# Substitutions in an antibody Fv directed at fructose-1,6-bisphosphatase

The binder covered a surface of strands, adjoining loops and part of a helix on a fructose-1,6-bisphosphatase sequence from Pseudomonadota, possibly a single domain of the protein. All structures and outcomes described here were computed predictions, not measurements.

Target sequence: MRFHAQVHDENNKAVFECHVIADNSGLAREKIKKYLREHNREQEAKMLISLVEYREDIETKLLVIE

Starting Fv: VH: QVQLQESGPGLVKPSETLSLTCTVSGGSINSDKYAWGWIRQPPGKGLEWIGSIFYSGTTYYNPSLKSRVTISVDTSKNQFSLKMNSMTAADTAVYYCARGPISYDYDRGLYFDTGMAYWGQGTLVTVSS VL: QSALTQPPSVSGAPGQRVAISCTGSSANIGAVQYIHWYQQLPRTAPKLLIYGAKGRLSGVPDRFSGSQSGTSASLVITGLQPEDEADYFCQSYYIRSGTWVFGTGTKVTVL

Here is the predicted structure of the unmutated complex.
Amino acid sequence: MRFHAQVHDENNKAVFECHVIADNSGLAREKIKKYLREHNREQEAKMLISLVEYREDIETKLLVIE
Amino acid sequence: QVQLQESGPGLVKPSETLSLTCTVSGGSINSDKYAWGWIRQPPGKGLEWIGSIFYSGTTYYNPSLKSRVTISVDTSKNQFSLKMNSMTAADTAVYYCARGPISYDYDRGLYFDTGMAYWGQGTLVTVSS
Amino acid sequence: QSALTQPPSVSGAPGQRVAISCTGSSANIGAVQYIHWYQQLPRTAPKLLIYGAKGRLSGVPDRFSGSQSGTSASLVITGLQPEDEADYFCQSYYIRSGTWVFGTGTKVTVL
């Protein structure tokens, strides 16, 4: 499945946005947190993560976490 | 890829009912993943959402138009339709159909759209004697 | 009933930067909203440019970028080109009423 993800700070600012390939939303969330930790963005890995299934067939220029 | 095409009369007399149909090809309307929308644009003006329908028949309407609008779906024909009663000159506009993906966000318990990437090319409807 | 407010027009010379704001009323916008941006060339259907805060579609030039904070969003065009002269609309979805709301629209003029 492909997920669209946003990470929001306490003021509802979208500080990170990507697509994630995962079998379910739980695995998608773990992949996002791992990516953020690996890129020295650990504070964002602790923030609210919003995940929805991406249901369009159009490619985007967002980062894709596989 | 999915394609949408509006069809219907280009001229409607005042007080009469507009009837438009959107035919969907390259994809199925029989899915809980999408809302199917009608949007209009008076010449030289902005976009106004009219209403949306899911394949189940569940509908949502712009409150300012709700009293005179009916949207329906025919899954066997892969179509959805707009009827708008009591047309006036102010209803002269280009009418578009569009597909709106809708997804549930389990973290927030809310539904979100991801934008409308597929639109019909639009049909001008003129209300004139 | 709130619309999303945009400036009626902005202009810039080729190569300049323009920004288009999109502002909703806090009373009518939930804590989180996705704001999408559309380009509309004359006599054509709107074309989705950016969905969500920063989700630029494939084929959209890198000079288009989006951002969102709270109830406000911005579309920025850097290195303005003559072909960017168009109408631009933001759009959001208010989930409690199932309502699609478009911005008032902004005409971009390239001088």
């Amino acid at each position: 499945m492909r997920f669209h993800a946003q990470v929001h700070d306490e003021n509802n600012k979208a500080v990170f946005e990507c697509h994630v390939i995962a079998d379910n939303s739980g695995l998608a969330r773990e992949k996002i947190k791992k990516y953020l930790r690996e890129h020295n963005r650990e504070q964002e890995a602790k923030m609210l993560i919003s995940l929805v299934e991406y249901r369009e067939d159009i490619e985007t220029k967002l980062l894709v976490i596989e | 890829q999915v394609q949408l095409q509006e069809s219907g009369p280009g001229l409607v007399k005042p007080s009469e009912t507009l009837s438009l149909t959107c035919t969907v090809s390259g994809g199925s309307i029989n899915s809980d993943k999408y809302a199917w929308g009608w949007i209009r644009q008076p010449p030289g003006k902005g976009l106004e959402w009219i209403g949306s329908i899911f394949y189940s028949g569940t509908t949502y309407y712009n409150p300012s138009l709700k009293s005179r609008v009916t949207i329906s779906v025919d899954t066997s024909k892969n179509q959805f339709s707009l009827k708008m009663n009591s047309m006036t000159a102010a209803d002269t506009a280009v009418y578009y159909c569009a597909r709106g993906p809708i997804s549930y966000d389990y973290d927030r318990g809310l539904y979100f759209d991801t934008g409308m990437a597929y639109w019909g090319q639009g049909t001008l409807v003129t209300v004139s004697s | 009933q709130s619309a999303l407010t945009q400036p009626p027009s902005v202009s810039g010379a080729p190569g300049q930067r323009v920004a288009i704001s999109c502002t909703g009323s806090s009373a009518n916008i939930g804590a989180v909203q996705y704001i999408h941006w559309y380009q509309q060339l004359p006599r054509t259907a709107p074309k989705l440019l950016i969905y969500g805060a920063k989700g630029r579609l494939s084929g959209v030039p890198d000079r288009f970028s989006g951002s969102q904070s709270g109830t406000s969003a911005s579309l920025v065009i850097t290195g303005l080109q003559p072909e960017d002269e168009a109408d631009y609309f933001c759009q959001s979805y208010y989930i409690r009423s199932g309502t699609w709301v478009f911005g008032t629209g902004t005409k971009v003029t390239v001088l």

Numbering runs sequentially along each chain and follows no antibody scheme. Binder residues are labelled VH or VL, and unlabelled residues belong to the target. Each variant was compared with its parent, the best design at that point.

## 1. VH Gly115Ser

VH Gly115, in CDR-H3, only grazed the target loop residue Glu56. With serine in its place, the variant ranked lower, and the starting design remained the parent. No reliable binding pose emerged, so the loss could not be traced to particular contacts.

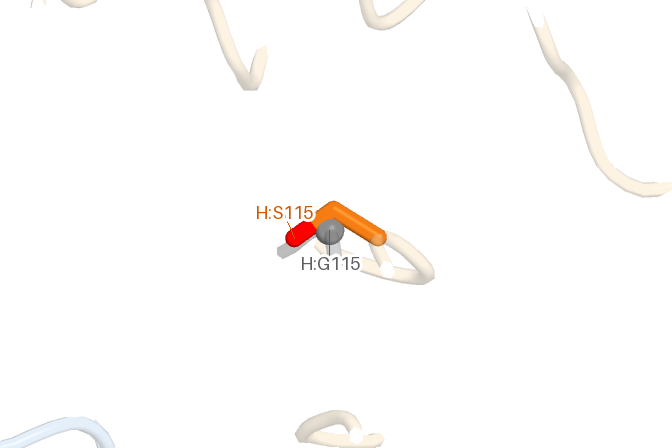
VH Gly115Ser overlaid on the parent's pose, with the old side chain gray and the new one orange; target residues, blue in close-ups, are too distant to appear here. These views use one predicted model apiece and draw its polar contacts as dashes; some don't hold up in repeat predictions, and the text doesn't count them.

## 2. VH Tyr104Asn

VH Tyr104, also in CDR-H3, made marginal contact with the strand residues Leu51 and Val52. Asparagine left predicted affinity essentially unchanged and was not kept. The binder adopted a different pose, in which the new residue had no consistent partner. The aromatic ring apparently contributed little in this parent.

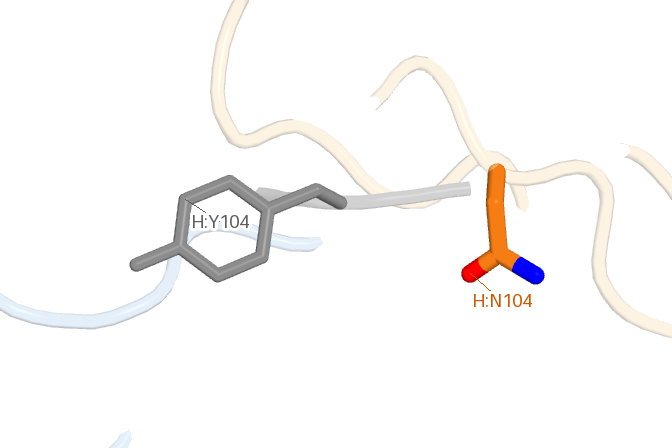
VH Tyr104Asn with the parent overlaid on the new pose and no target residue near enough to draw.

## 3. VH Ser103His

In CDR-H3, VH Ser103 rested against Val52 and hydrogen-bonded to the backbone of Glu53. The histidine variant came out behind in the prediction and was dropped. It could not be placed on the target with confidence. A small hydroxyl may fit beside this strand better than a bulky ring, although no dependable structure confirmed this.

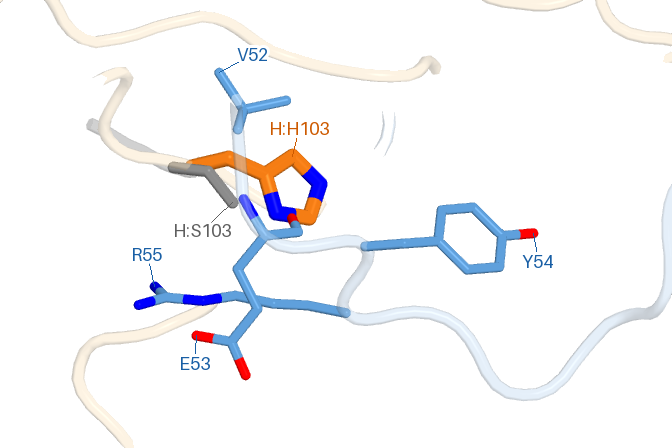
VH Ser103His overlaid on the parent's pose, with target Val52, Glu53, Tyr54 and Arg55.

## 4. VL Arg56Ser

VL Arg56, in CDR-L2, lay against Lys61 and shared a backbone hydrogen bond with it, which placed two positive charges close together. Predicted affinity increased with serine, and the variant became the parent.

Serine preserved both the bond and the packing, while VH Ala117 lost its contact with Ile58. The gain probably came from removing charge repulsion, since the backbone pairing did not require an arginine side chain.

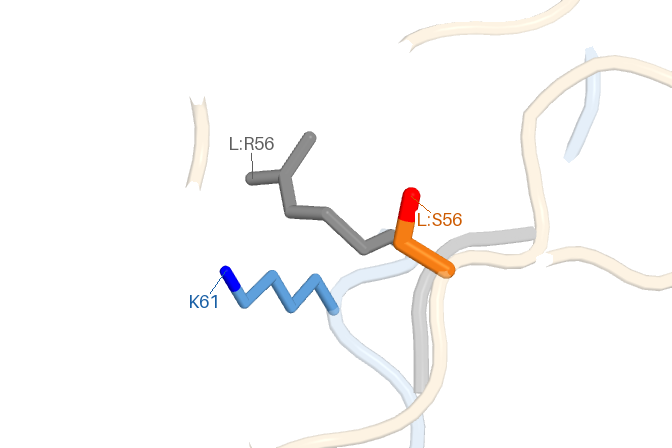
VL Arg56Ser beside target Lys61.

## 5. VL Lys54Phe

The only contact of VL Lys54, in CDR-L2, was a hydrogen bond from its backbone to Glu17. Phenylalanine produced a large predicted gain and was carried forward.

The bond persisted, and the ring lay along Ala14, Val15, Phe16 and Glu17. Elsewhere, VH Tyr104 paired with the Glu53 backbone and VH Ala117 regained Ile58. The largely nonpolar stretch from Ala14 to Phe16 likely suited an aromatic ring better than a flexible, charged side chain that favors water.

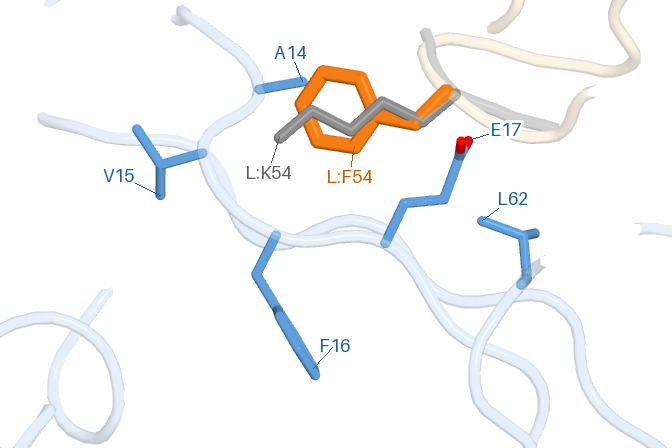
VL Lys54Phe with target Ala14, Val15, Phe16, Glu17 and Leu62.

## 6. VL Gln33Asn

VL Gln33, in CDR-L1, had no persistent contact with the target. The asparagine variant ranked about level with the parent and was not adopted. The shorter amide just brushed Gln6 and Asn12, suggesting a peripheral position where neither side chain added much.

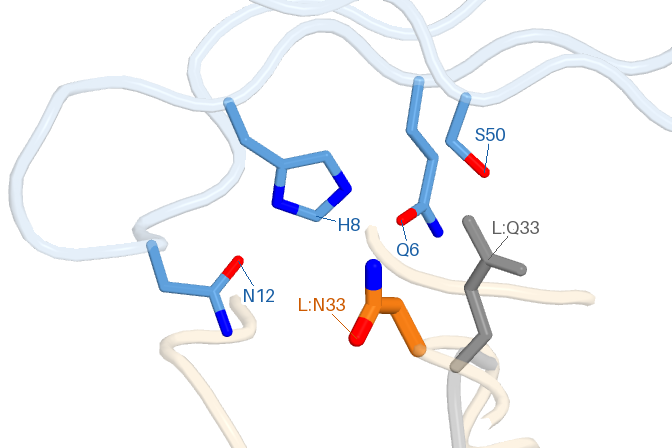
VL Gln33Asn with target Gln6, His8, Asn12 and Ser50.

## 7. VH Gly115Ser

This substitution was repeated in the parent carrying VL Ser56 and VL Phe54, where the glycine still scarcely reached Glu56. The variant ranked higher and became the new parent.

Serine hydrogen-bonded to Glu56, a plausible source of the gain because a hydroxyl is a good donor to a carboxylate. Other CDR-H3 contacts also shifted: VH Pro101 met Arg55, VH Ser103 met Val52 and VH Asp107 bonded to Ser25, while VH Tyr106 left Phe3, Ser25 and Leu51. The contrast with variant 1 suggested that the benefit depended on one or both VL substitutions.

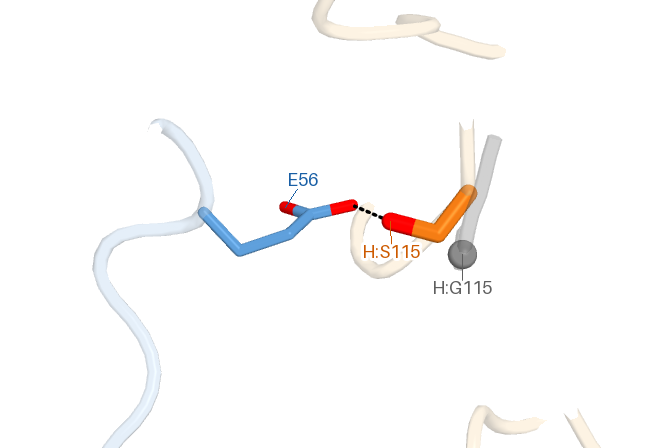
VH Gly115Ser beside target Glu56.

## 8. VL Ala53Asn

VL Ala53, in CDR-L2, hydrogen-bonded through its backbone to Glu17. Predicted affinity decreased sharply with asparagine, and the parent was retained. The new residue bonded to Gln6 instead of Glu17, and CDR-H3 lost contacts with Val52, Ser25 and Ile58. The larger side chain may have disturbed the close fit of CDR-L2 around Glu17.

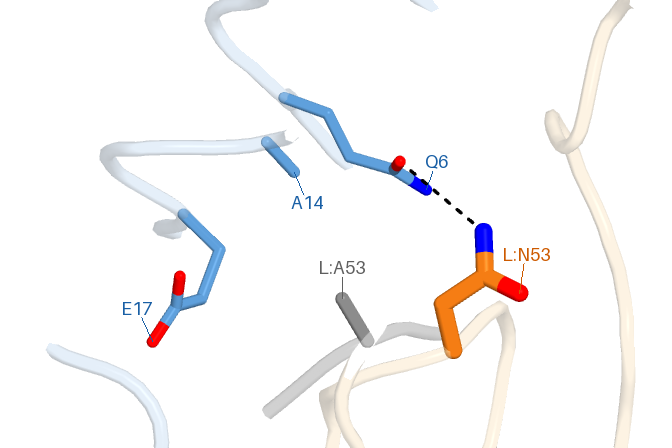
VL Ala53Asn with target Gln6, Ala14 and Glu17.

## 9. VL Gly55Asn

VL Gly55 supplied another CDR-L2 backbone hydrogen bond to Glu17. The asparagine variant came out far behind in the prediction and was discarded. A bond to Lys61 replaced the one to Glu17, and VH Ser115 lost its bond to Glu56. Glycine's small size and conformational freedom probably allowed the loop to present its backbone to Glu17.

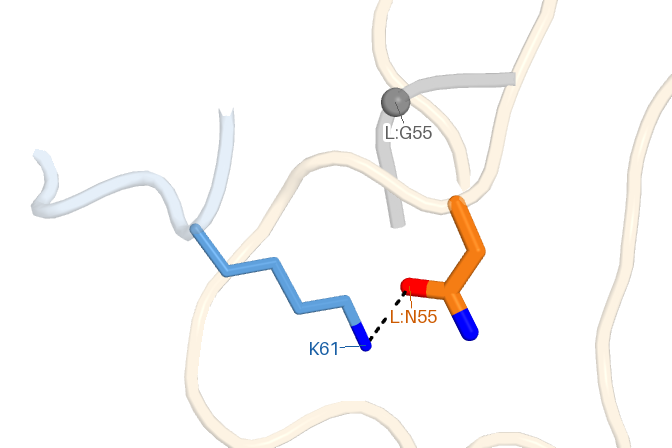
VL Gly55Asn near target Lys61, with the parent overlaid on the new pose.

## 10. VH Met116Leu

The backbone of VH Met116, in CDR-H3, hydrogen-bonded to Glu56. Leucine brought a predicted loss and was not kept. It made no stable target contact, and both the VH Ala117 bond to Glu56 and the VH Arg99 salt bridge to Asp57 disappeared. The branched side chain may have shifted the backbone facing this acidic loop.

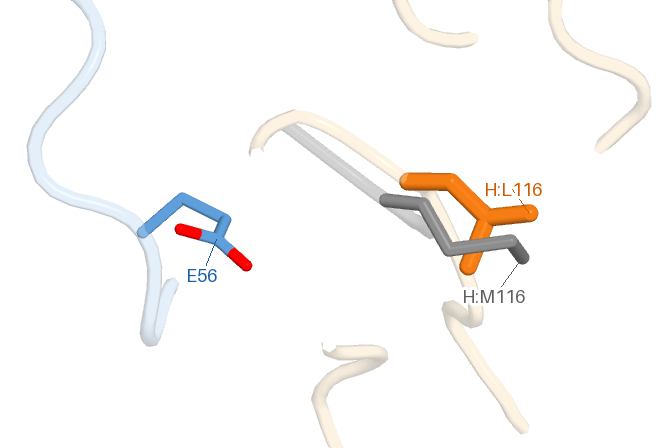
VH Met116Leu beside target Glu56.

## 11. VH Asp107Phe

VH Asp107, in CDR-H3, engaged the target helix through a hydrogen bond to Ser25 and a salt bridge with Arg29. Phenylalanine made no appreciable difference to the ranking, so the parent stood. The ring settled against Arg29 and Ile49, and VH Asp105 gained contacts with Ser50 and Val52. These interactions seemed to offset the polar ones given up.

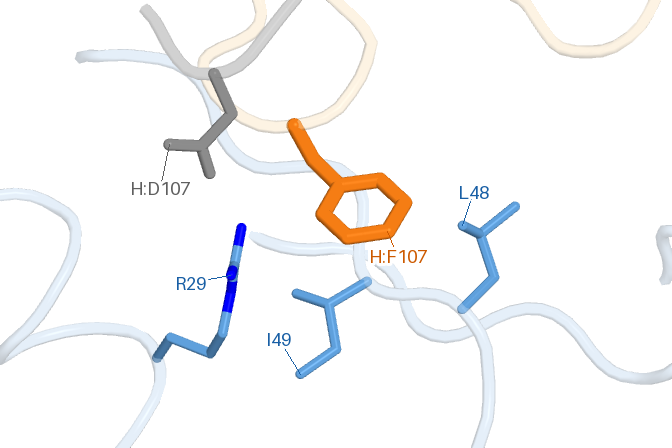
VH Asp107Phe with target Arg29, Leu48 and Ile49, the parent being overlaid on the new pose.

## 12. VL Tyr51Phe

The framework residue VL Tyr51 sat against His4, Tyr54 and Glu56. Removing its hydroxyl caused a large predicted loss, and tyrosine was retained.

Phenylalanine touched His4 and Ile58 instead. CDR-H3 contacts were also rearranged, with VH Arg99 losing its salt bridge to Asp57 and VH Pro101 and VH Ile102 losing Arg55. The hydroxyl may have helped seat the ring in polar surroundings, although it showed no hydrogen bond to the target in this parent.

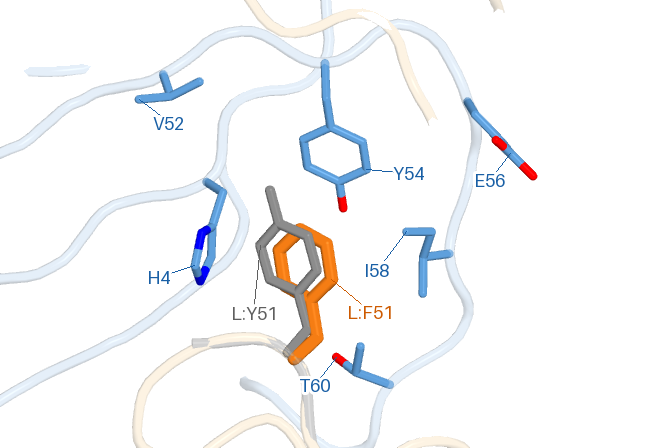
VL Tyr51Phe with target His4, Val52, Tyr54, Glu56, Ile58 and Thr60.

## 13. VH Ala117Leu

In CDR-H3, VH Ala117 touched Ile58 and hydrogen-bonded through its backbone to Glu56. The leucine variant ranked far lower and was set aside. Leucine still reached Ile58, but neither it nor VH Ser115 bonded to Glu56. The added bulk likely pushed this segment out of hydrogen-bonding position.

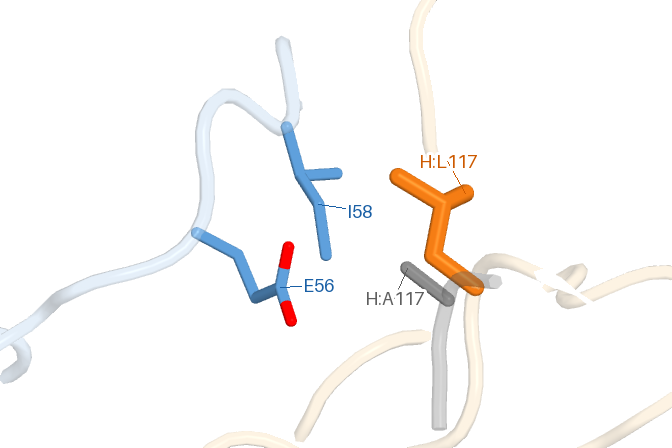
VH Ala117Leu with target Glu56 and Ile58.

## 14. VL Phe54Lys

This substitution restored the starting lysine where VL Phe54 covered Ala14 through Glu17. Predicted affinity decreased steeply, so phenylalanine stayed. Lysine kept only the backbone bond to Glu17, and little changed elsewhere. Together with variant 5, this pointed to side-chain packing as the source of phenylalanine's advantage.

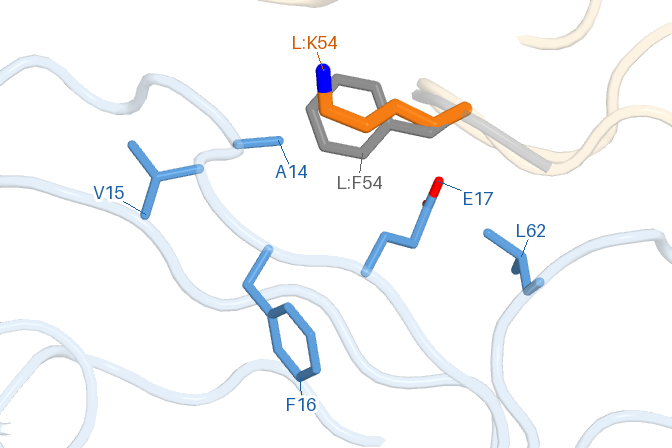
VL Phe54Lys with target Ala14, Val15, Phe16, Glu17 and Leu62.

## 15. VL Tyr51Gln

Glutamine replaced the framework tyrosine that contacted His4, Tyr54 and Glu56. In the prediction, the variant fell far behind the parent, which was retained. Glutamine only skimmed Tyr54, while VH Pro101 lost Arg55 and VH Ser115 lost Glu56. Since neither a polar amide nor a bare ring could stand in for tyrosine, the site appeared to favor ring and hydroxyl together.

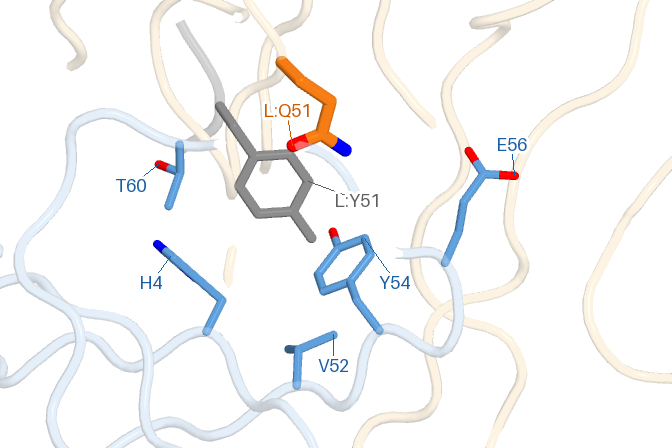
VL Tyr51Gln with target His4, Val52, Tyr54, Glu56 and Thr60.

## Final design and target preferences

Variant 7 was the best design overall, combining VL Arg56Ser, VL Lys54Phe and VH Gly115Ser. It ranked far higher than the starting Fv, and its interface was predicted with confidence.

Final Fv: VH: QVQLQESGPGLVKPSETLSLTCTVSGGSINSDKYAWGWIRQPPGKGLEWIGSIFYSGTTYYNPSLKSRVTISVDTSKNQFSLKMNSMTAADTAVYYCARGPISYDYDRGLYFDTSMAYWGQGTLVTVSS VL: QSALTQPPSVSGAPGQRVAISCTGSSANIGAVQYIHWYQQLPRTAPKLLIYGAFGSLSGVPDRFSGSQSGTSASLVITGLQPEDEADYFCQSYYIRSGTWVFGTGTKVTVL

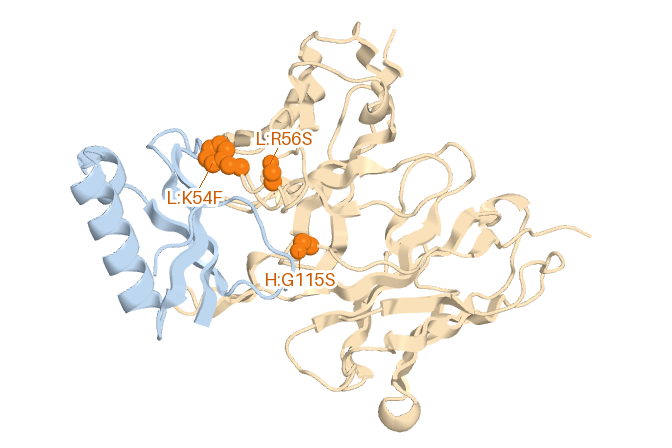
The whole final complex, with the target pale blue, the binder pale orange and the side chains that differ from the start as orange spheres.

On the VL side, the predictions favored an aromatic side chain at position 54 over the target's Ala14 to Glu17 stretch, flanked by the small VL Ala53 and VL Gly55, whose backbones bonded to Glu17. They also favored an uncharged serine at VL 56 beside Lys61 and a tyrosine at VL 51 against His4, Tyr54 and Glu56.

On the VH side, they favored a close fit to the acidic loop. VH Arg99 paired with Glu56 and Asp57, while VH Ser115 and the backbones of VH Met116 and VH Ala117 bonded to Glu56, the serine helping only in the parent with the altered CDR-L2. A small polar residue suited VH 103, whereas VH 104, VH 107 and VL 33 tolerated the replacements tried.

The predictions argued against positive charge at VL 54 or VL 56, extra bulk at VL 53, VL 55, VH 103 or VH 117, leucine at VH 116, and loss of either the ring or the hydroxyl at VL 51. New contacts did not compensate when backbone hydrogen bonds to Glu17 or Glu56 were lost.